Q: The target is dihydrofolate reductase from Gammaproteobacteria: MSVNYSLVAARSRNHIIGRDADIPWQVKGEQALFKKITLGGCLVMGRRTFESIGRPLPGRISIVVTRQNDYKPEGCLVAHDIEEGLKQAEASERPIFVIGGGELYAATLARAQRVHLTTIDLEVEGNVFFPQFPTDAFTCTHTEHFQSNHNYCYQIFDRNQTEVP

The starting nanobody, numbered sequentially along its chain, is: EVQLVESGGGLVQPGGSLRLSCAASGFTISVRAMSWVRQAPGKGLEWIGRIYGGGETYYNPSLKSLVTISRDNSKNTLYLQMNSLRAEDTATYYCATKASRRYLEDAKDYWGQGTTVTVSS

Modelled complex:
Amino acid sequence: MSVNYSLVAARSRNHIIGRDADIPWQVKGEQALFKKITLGGCLVMGRRTFESIGRPLPGRISIVVTRQNDYKPEGCLVAHDIEEGLKQAEASERPIFVIGGGELYAATLARAQRVHLTTIDLEVEGNVFFPQFPTDAFTCTHTEHFQSNHNYCYQIFDRNQTEVP
Amino acid sequence: EVQLVESGGGLVQPGGSLRLSCAASGFTISVRAMSWVRQAPGKGLEWIGRIYGGGETYYNPSLKSLVTISRDNSKNTLYLQMNSLRAEDTATYYCATKASRRYLEDAKDYWGQGTTVTVSS
């Protein structure tokens, strides 16, 4: 039995999610969408992602995955690998969202049941990428277009069920 | 209250070295990404680099050979070491903690007031 979880990510048109630990865009509305998706949930994130946020997000449980033994950010749970993090998240009995960064997305995409993916209509230079998306493993079940300072497209991808019917 | 105070600026001859400090209060720098940014007179902001709580550093490629970012967690203080300074390095230098706009609607950036470095012969 595996833990049921989703990924939540935003990427550029050329699949960038970061540049040297910085996000190379600001898009009005994206943060509200992220909150709408994740409120009430349990967030699993890497240490650098947490440090870019700077605090546990209100209304959600925060689990920080790090190999550092003495890392104890106030208001967060800490796990020392992704499997421990997902196990802790499962115990919360809340919806589980992996929110980054790139190493964590790469480690978790293969077993994710759902991906919330926002694509910003912008090409940027960067060196942190969202993983190559396996087109045969998922079906796009929702598409929504937003107009803003940069237009963006929010999609929900559900993993295909191989054992049904 | 979050506060960032830069110090250590001043007049330096070309080729010289200088270490800037950023004293932080109201939060713990060991669990927060911290950045250095500069602004030359009449120019826009230029990112220098970033440090994470684990000590990982990332630099603007054009400045990477000239700068080193470090911190002292016991003093809650961030440092910028600059070497081989040139006239074009004349700027006001800021430390900042910039919250990711991807996760927070009402993210608030904190900036120090800056410290001025003048490189002149």

A: All the structures and binding effects here come from computation, not measurement.

Q: What do Arg101Ser and Tyr103Phe do in the binder's CDR3?

A: The pair ranks worse than the start, which remains the reference. Binder Arg101 rests against target Gln26 and makes a backbone hydrogen bond to target Gln31. Binder Tyr103 sits among the target's Phe34, Thr49, Ile53, Leu57 and Ile99, hydrogen-bonding to the Ile99 backbone. Losing the tyrosine hydroxyl or the arginine's reach may matter, but the variant cannot be placed reliably.

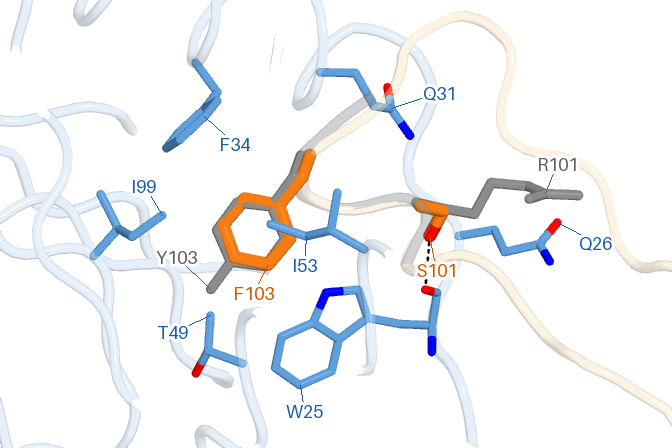
Arg101Ser and Tyr103Phe are shown with old side chains gray and new ones orange, near target Gln26, Gln31, Phe34 and Ile99 in blue. Here and below, any dashes link polar atoms that lie close in one sampled model; some don't hold up in repeat predictions, and the text doesn't count them.

Q: What about Val31Thr in CDR1 with Gly54Leu in CDR2?

A: This design is more likely to bind, by the model, and becomes the reference. Threonine keeps valine's packing on target Tyr71 and Pro73. Leucine lies against target Arg47 and Gln68, which glycine only grazes. Binder Arg50 also gains packing on target Ala21's neighbor Asp22, while binder Ala33 loses its packing on target Glu51. Leucine's added surface plausibly helps, though the substitutions come together.

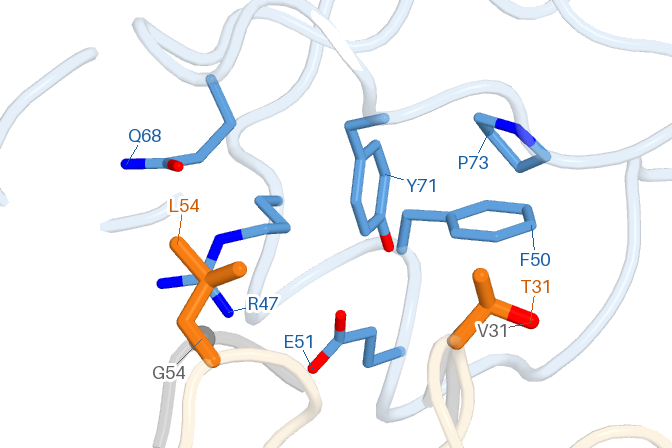
Val31Thr and Gly54Leu appear with target Arg47, Gln68, Tyr71 and Pro73.

Q: How does Glu105Leu in CDR3 fare?

A: It is expected to hurt greatly. The glutamate lies against target Gln31 and Ala32, and the leucine variant has no dependable pose. Since this substitution comes alone, it suggests that the site prefers a charged or polar group to a hydrocarbon.

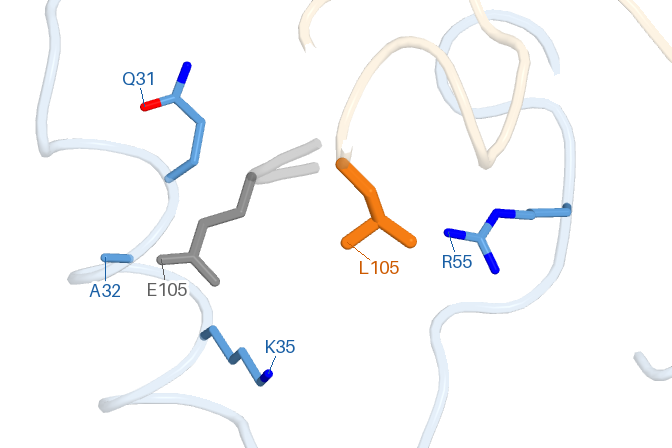
Glu105Leu is overlaid on the earlier pose beside target Gln31, Ala32, Lys35 and Arg55.

Q: And Ala33Leu in CDR1?

A: That ranks better and is carried forward. The backbone hydrogen bond with target Glu51 survives, and the longer side chain reaches target Ala21 and Ser52. Binder Glu56 also gains packing on target Arg48. Leucine seems to fill spare room without disturbing the backbone pairing.

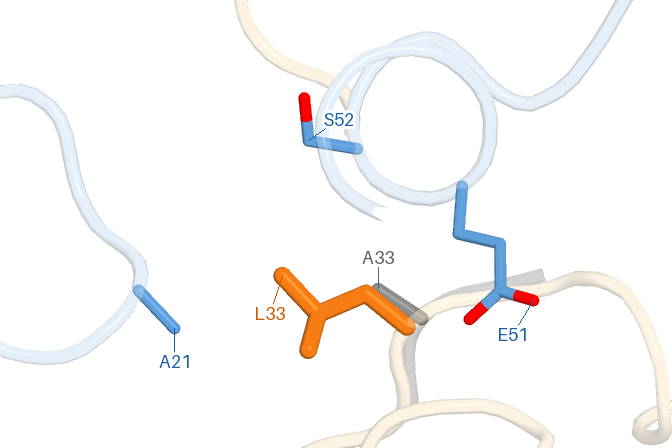
Ala33Leu is shown with target Ala21, Glu51 and Ser52.

Q: What follows from Tyr52Ile and Glu56Tyr in CDR2?

A: Binding becomes much less likely, by the model. In the reference, binder Tyr52 covers target Ala21, Arg48 and Glu51, while binder Glu56 forms salt bridges with target Arg47 and Arg48. The step removes a broad ring from one site and a complementary charge from the other. Either could be costly, and the new contacts are uncertain.

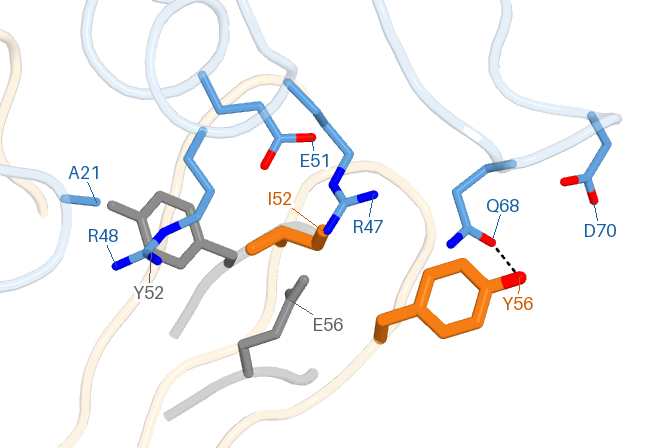
Target Ala21, Arg47, Arg48 and Glu51 are drawn around Tyr52Ile and Glu56Tyr.

Q: How about Glu56Asp with Glu105Phe?

A: They rank far worse, with no trustworthy pose. Aspartate keeps the charge but has less reach toward target Arg47 and Arg48. Phenylalanine replaces the glutamate beside target Gln31 and Ala32 with another hydrophobic group. That alone might explain the drop, so aspartate's effect stays unknown.

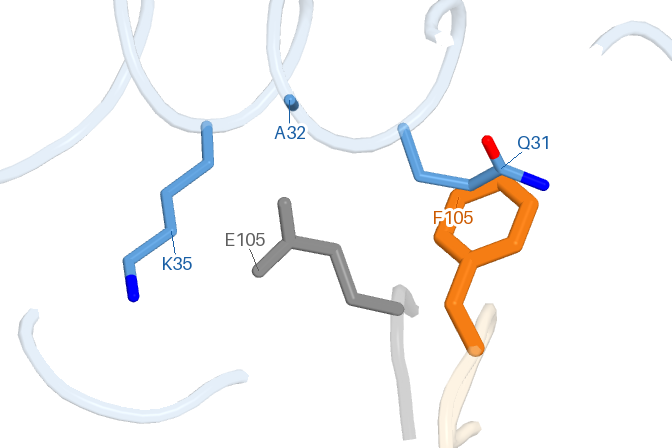
Glu105Phe is overlaid on the earlier pose near target Gln31, Ala32 and Lys35.

Q: What happens with Ser30Asn in CDR1 and Leu54Gly in CDR2?

A: The step is expected to hurt, so the reference stands. Binder residue 30 only brushes target Glu51 and Tyr71, whether serine or asparagine. Glycine gives up leucine's packing on target Arg47 and Gln68, which makes it the likelier cause and fits the earlier gain with leucine.

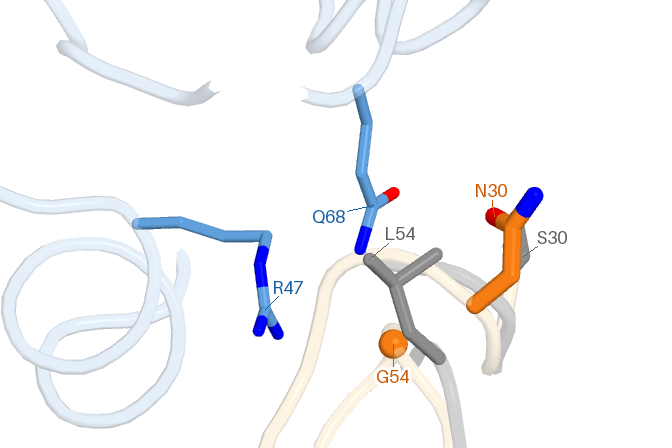
Ser30Asn and Leu54Gly appear with target Arg47 and Gln68.

Q: And Tyr52Trp in CDR2 with Asp106Tyr in CDR3?

A: This variant ranks far worse. Tryptophan may be too bulky for tyrosine's place against target Ala21, Arg48 and Glu51, and replacing binder Asp106 removes a salt bridge to target Arg55. Without a reliable structure, neither explanation can be singled out.

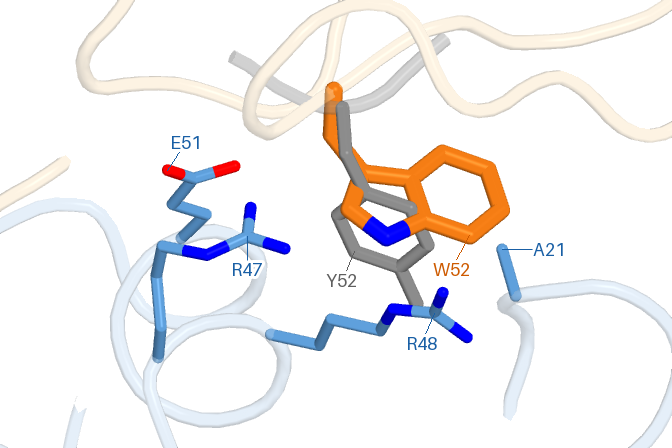
Tyr52Trp is overlaid on the earlier pose among target Ala21, Arg47, Arg48 and Glu51.

Q: What does Leu54Gly do alongside Ser100Arg in CDR3?

A: Together they are expected to hurt badly. Arginine keeps serine's backbone bond with target Ser52, hydrogen-bonds to the target Ala21 backbone, and packs against target Asp22, Ile23 and Ser52. However, binder Leu33 loses its packing on target Ala21, and glycine scarcely reaches target Arg47 and Gln68. New contacts at one position need not improve the whole interface.

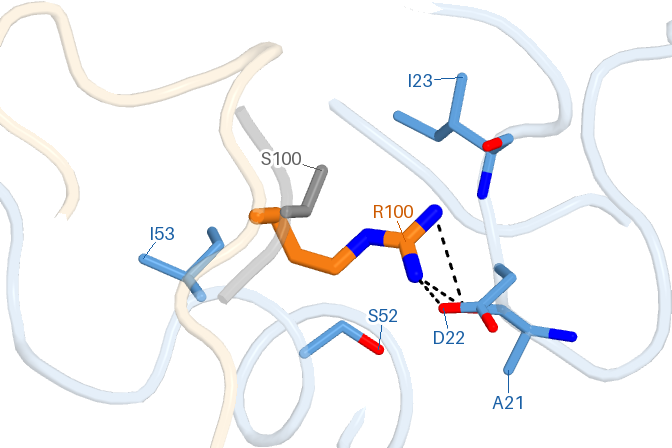
Ser100Arg is shown with target Ala21, Asp22, Ile23 and Ser52.

Q: What about Ala99Gly and Asp106Pro, both in CDR3?

A: The design ranks better and becomes the reference. Binder residue 99 makes little contact either way. Proline trades the salt bridge with target Arg55 for packing on target Ile53. Binder Glu105 gains a backbone hydrogen bond to target Arg55, and binder Ala107 pairs its backbone with target Ile53 and rests on target Gly54.

In exchange, binder Arg50 and Tyr103 lose hydrogen bonds to the backbones of target Asp20 and Ile99, respectively, and binder Leu104 eases off target Leu57. Flexible glycine and rigid proline may together favor a different loop shape, but their contributions cannot be separated.

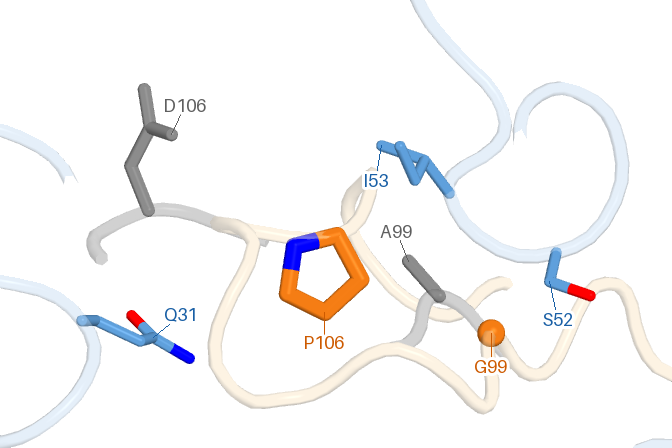
Ala99Gly and Asp106Pro appear near target Gln31, Ser52 and Ile53, with the old binder overlaid on the new pose.

Q: How do Glu56Gln and Tyr58Asn in CDR2 fare?

A: By the model, this binder is far less likely to bind, and its placement is uncertain. Glutamine lacks the charge for glutamate's salt bridges with target Arg47 and Arg48. Asparagine is probably too small to replace a tyrosine that lies on target Asp20 and Ala21 and hydrogen-bonds to target Arg48.

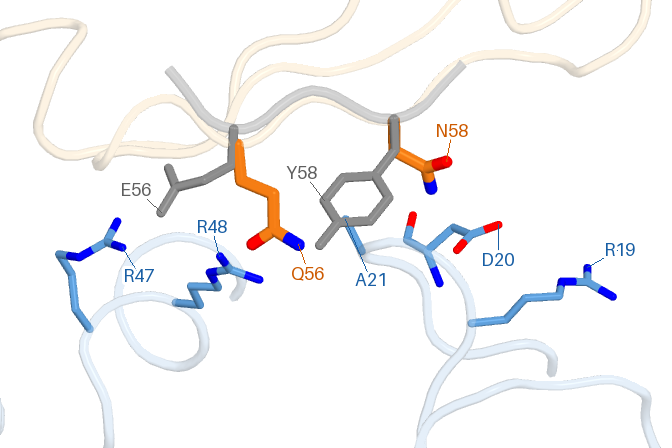
Glu56Gln and Tyr58Asn are overlaid on the earlier pose by target Asp20, Ala21, Arg47 and Arg48.

Q: And Arg102Tyr in CDR3?

A: It ranks far worse. In the reference, the arginine only skims target Ile23 and Gln31, and the tyrosine variant yields no convincing pose. The contacts do not explain so large an effect.

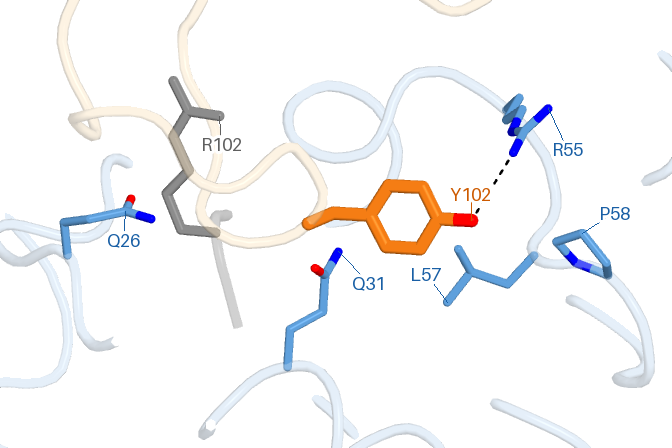
Arg102Tyr is drawn with target Gln26, Gln31, Arg55 and Leu57.

Q: What comes of Arg32Ser in CDR1 with Pro106Ile in CDR3?

A: They are expected to hurt considerably. Serine loses arginine's packing on target Gly54, and isoleucine meets target Pro58 instead of Ile53. Binder Glu105 and Ala107 lose their backbone bonds to the target, and Ala107 also leaves target Gly54. This fits a role for proline in shaping the loop, though serine may contribute.

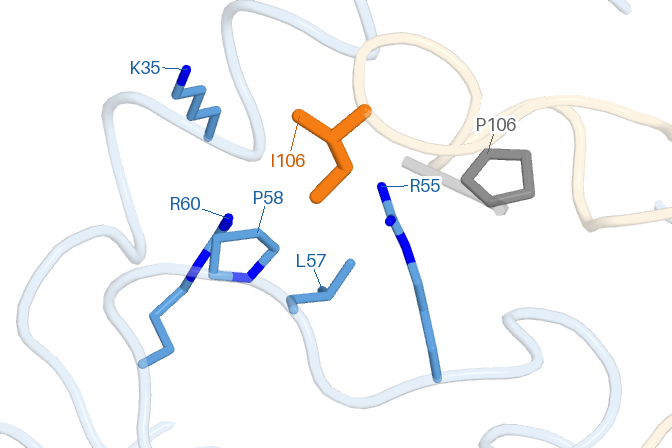
Pro106Ile appears near target Arg55, Leu57 and Pro58, with the old binder overlaid on the new pose.

Q: What about Leu104Met with Pro106Val in CDR3?

A: That pair also ranks far worse. Binder residue 104 swaps a faint contact with target Leu57 for one with Gln31. Valine packs against target Pro58 and makes a backbone bond to target Arg55, while binder Arg32 gains a bond to the target Gly54 backbone. Yet the same binder Glu105 and Ala107 contacts disappear, suggesting that hydrophobicity cannot replace proline's backbone constraint.

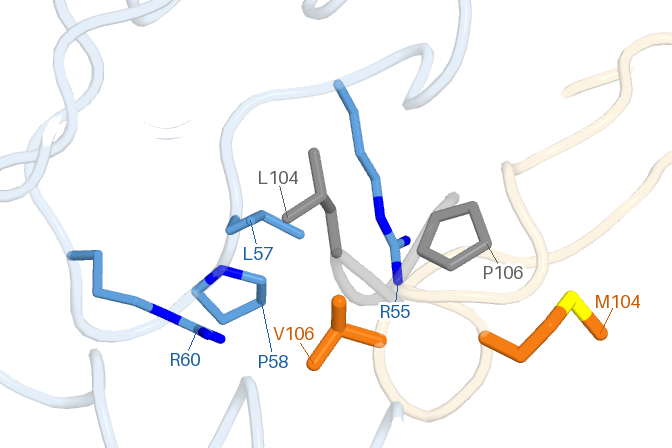
Leu104Met and Pro106Val appear near target Arg55, Leu57 and Pro58, with the old binder overlaid on the new pose.

Q: How does Thr31Arg in CDR1 do with Ser100Thr in CDR3?

A: The model makes binding much less likely. Arginine loses the snug contact with target Tyr71 and Pro73. At binder position 100, the backbone bond to target Ser52 disappears, as does the one between binder Ala107 and target Ile53. Threonine's branch near the backbone may disturb this pairing, but its effect is not isolated.

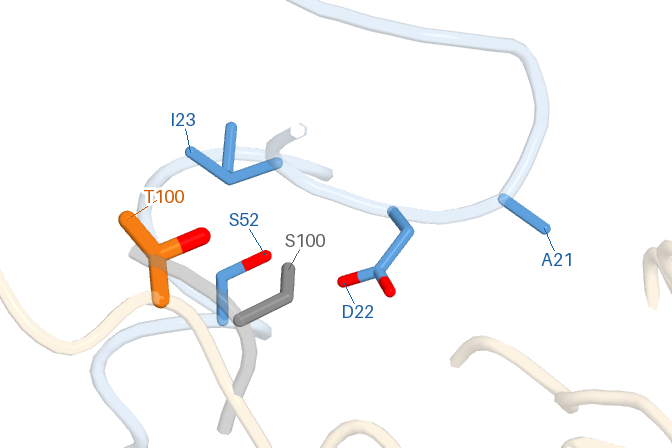
Ser100Thr is shown beside target Ala21, Asp22, Ile23 and Ser52.

Q: And Ser100Asp alone?

A: It ranks worse. Aspartate packs against target Ile23 and Ser52 and hydrogen-bonds to the latter, but the backbone-to-backbone bond is gone. Binder Arg102 gains packing on target Trp25, while binder Tyr58 loses it on target Ala21. The lost pairing, or a negative charge near target Asp22, may outweigh the gains.

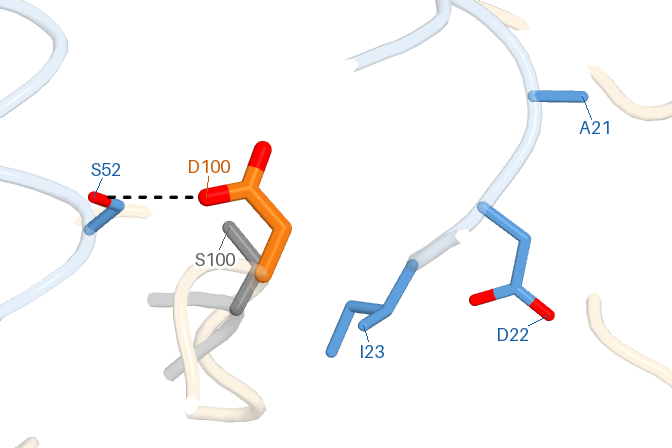
Target Ala21, Asp22, Ile23 and Ser52 are drawn around Ser100Asp.

Q: What do Arg32Tyr in CDR1 and Glu105Tyr in CDR3 do?

A: They are expected to hurt severely, and the new contacts cannot be assigned. In the reference, binder Arg32 lies on target Gly54 and binder Glu105 makes a backbone bond to target Arg55. Tyrosine may suit position 105 as poorly as leucine does, although either substitution could be responsible.

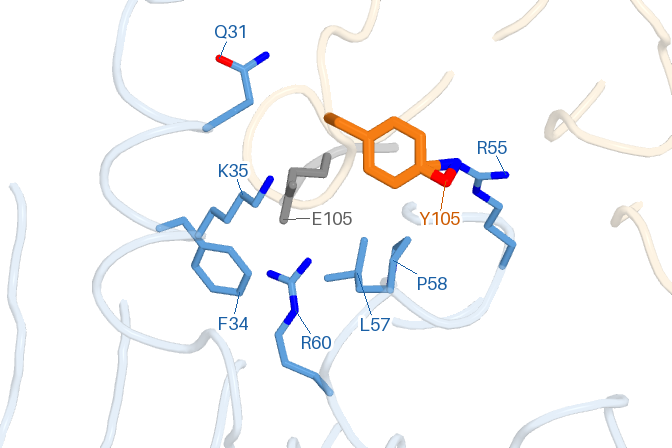
Glu105Tyr appears with target Gln31, Phe34, Lys35 and Arg55.

Q: How do Leu54Gly and Ser100Arg fare on the current reference?

A: Again they rank far worse, this time without a reliable pose. Glycine removes the side chain that meets target Arg47 and Gln68, and arginine may crowd the site where serine pairs with the target Ser52 backbone.

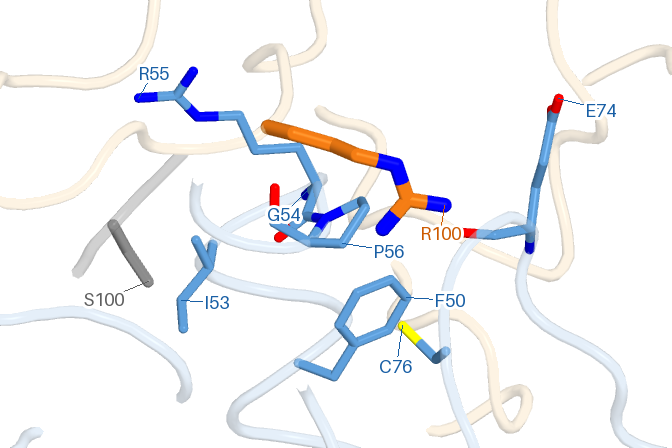
Ser100Arg is overlaid on the earlier pose, with target Phe50, Ile53, Gly54 and Arg55.

Q: Which design ranks best overall?

A: The one carrying Val31Thr, Ala33Leu, Gly54Leu, Ala99Gly and Asp106Pro ranks far better than the start and has a confidently predicted interface. Its sequence is: EVQLVESGGGLVQPGGSLRLSCAASGFTISTRLMSWVRQAPGKGLEWIGRIYGLGETYYNPSLKSLVTISRDNSKNTLYLQMNSLRAEDTATYYCATKGSRRYLEPAKDYWGQGTTVTVSS

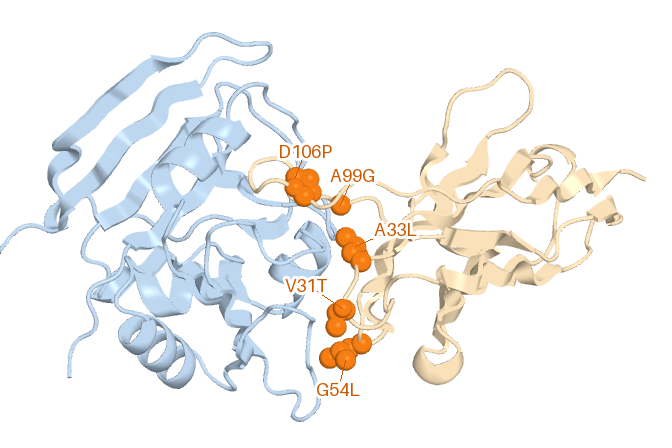
The whole final complex shows the target in pale blue and the binder in pale orange, with side chains that differ from the start as orange spheres.

Q: What does this target want from a binder?

A: The predictions favor backbone hydrogen bonds along the target's Glu51 to Arg55 stretch, made by binder Leu33, Gly53, Ser100, Glu105 and Ala107. In CDR3, a small serine at 100 and the combination of Gly99 and Pro106 appear to support them.

They also favor complementary charges, with binder Glu56 facing target Arg47 and Arg48, and binder Arg50 facing target Asp22. The binder's aromatic Tyr52 and Tyr58 cover target Ala21 and Arg48, and its Tyr103 meets target Phe34. Leucines at binder positions 33 and 54 add packing, and a compact residue at 31 fits against target Tyr71 and Pro73.

In the binder, the predictions disfavor larger residues at 100, hydrophobic or aromatic ones at 105, tyrosine at 102, glycine at 54, and the tested replacements of Tyr52, Glu56 and Pro106. Several of these lessons rest on paired substitutions, so the clearest warnings are against Glu105Leu, Arg102Tyr and Ser100Asp, each of which ranks worse on its own.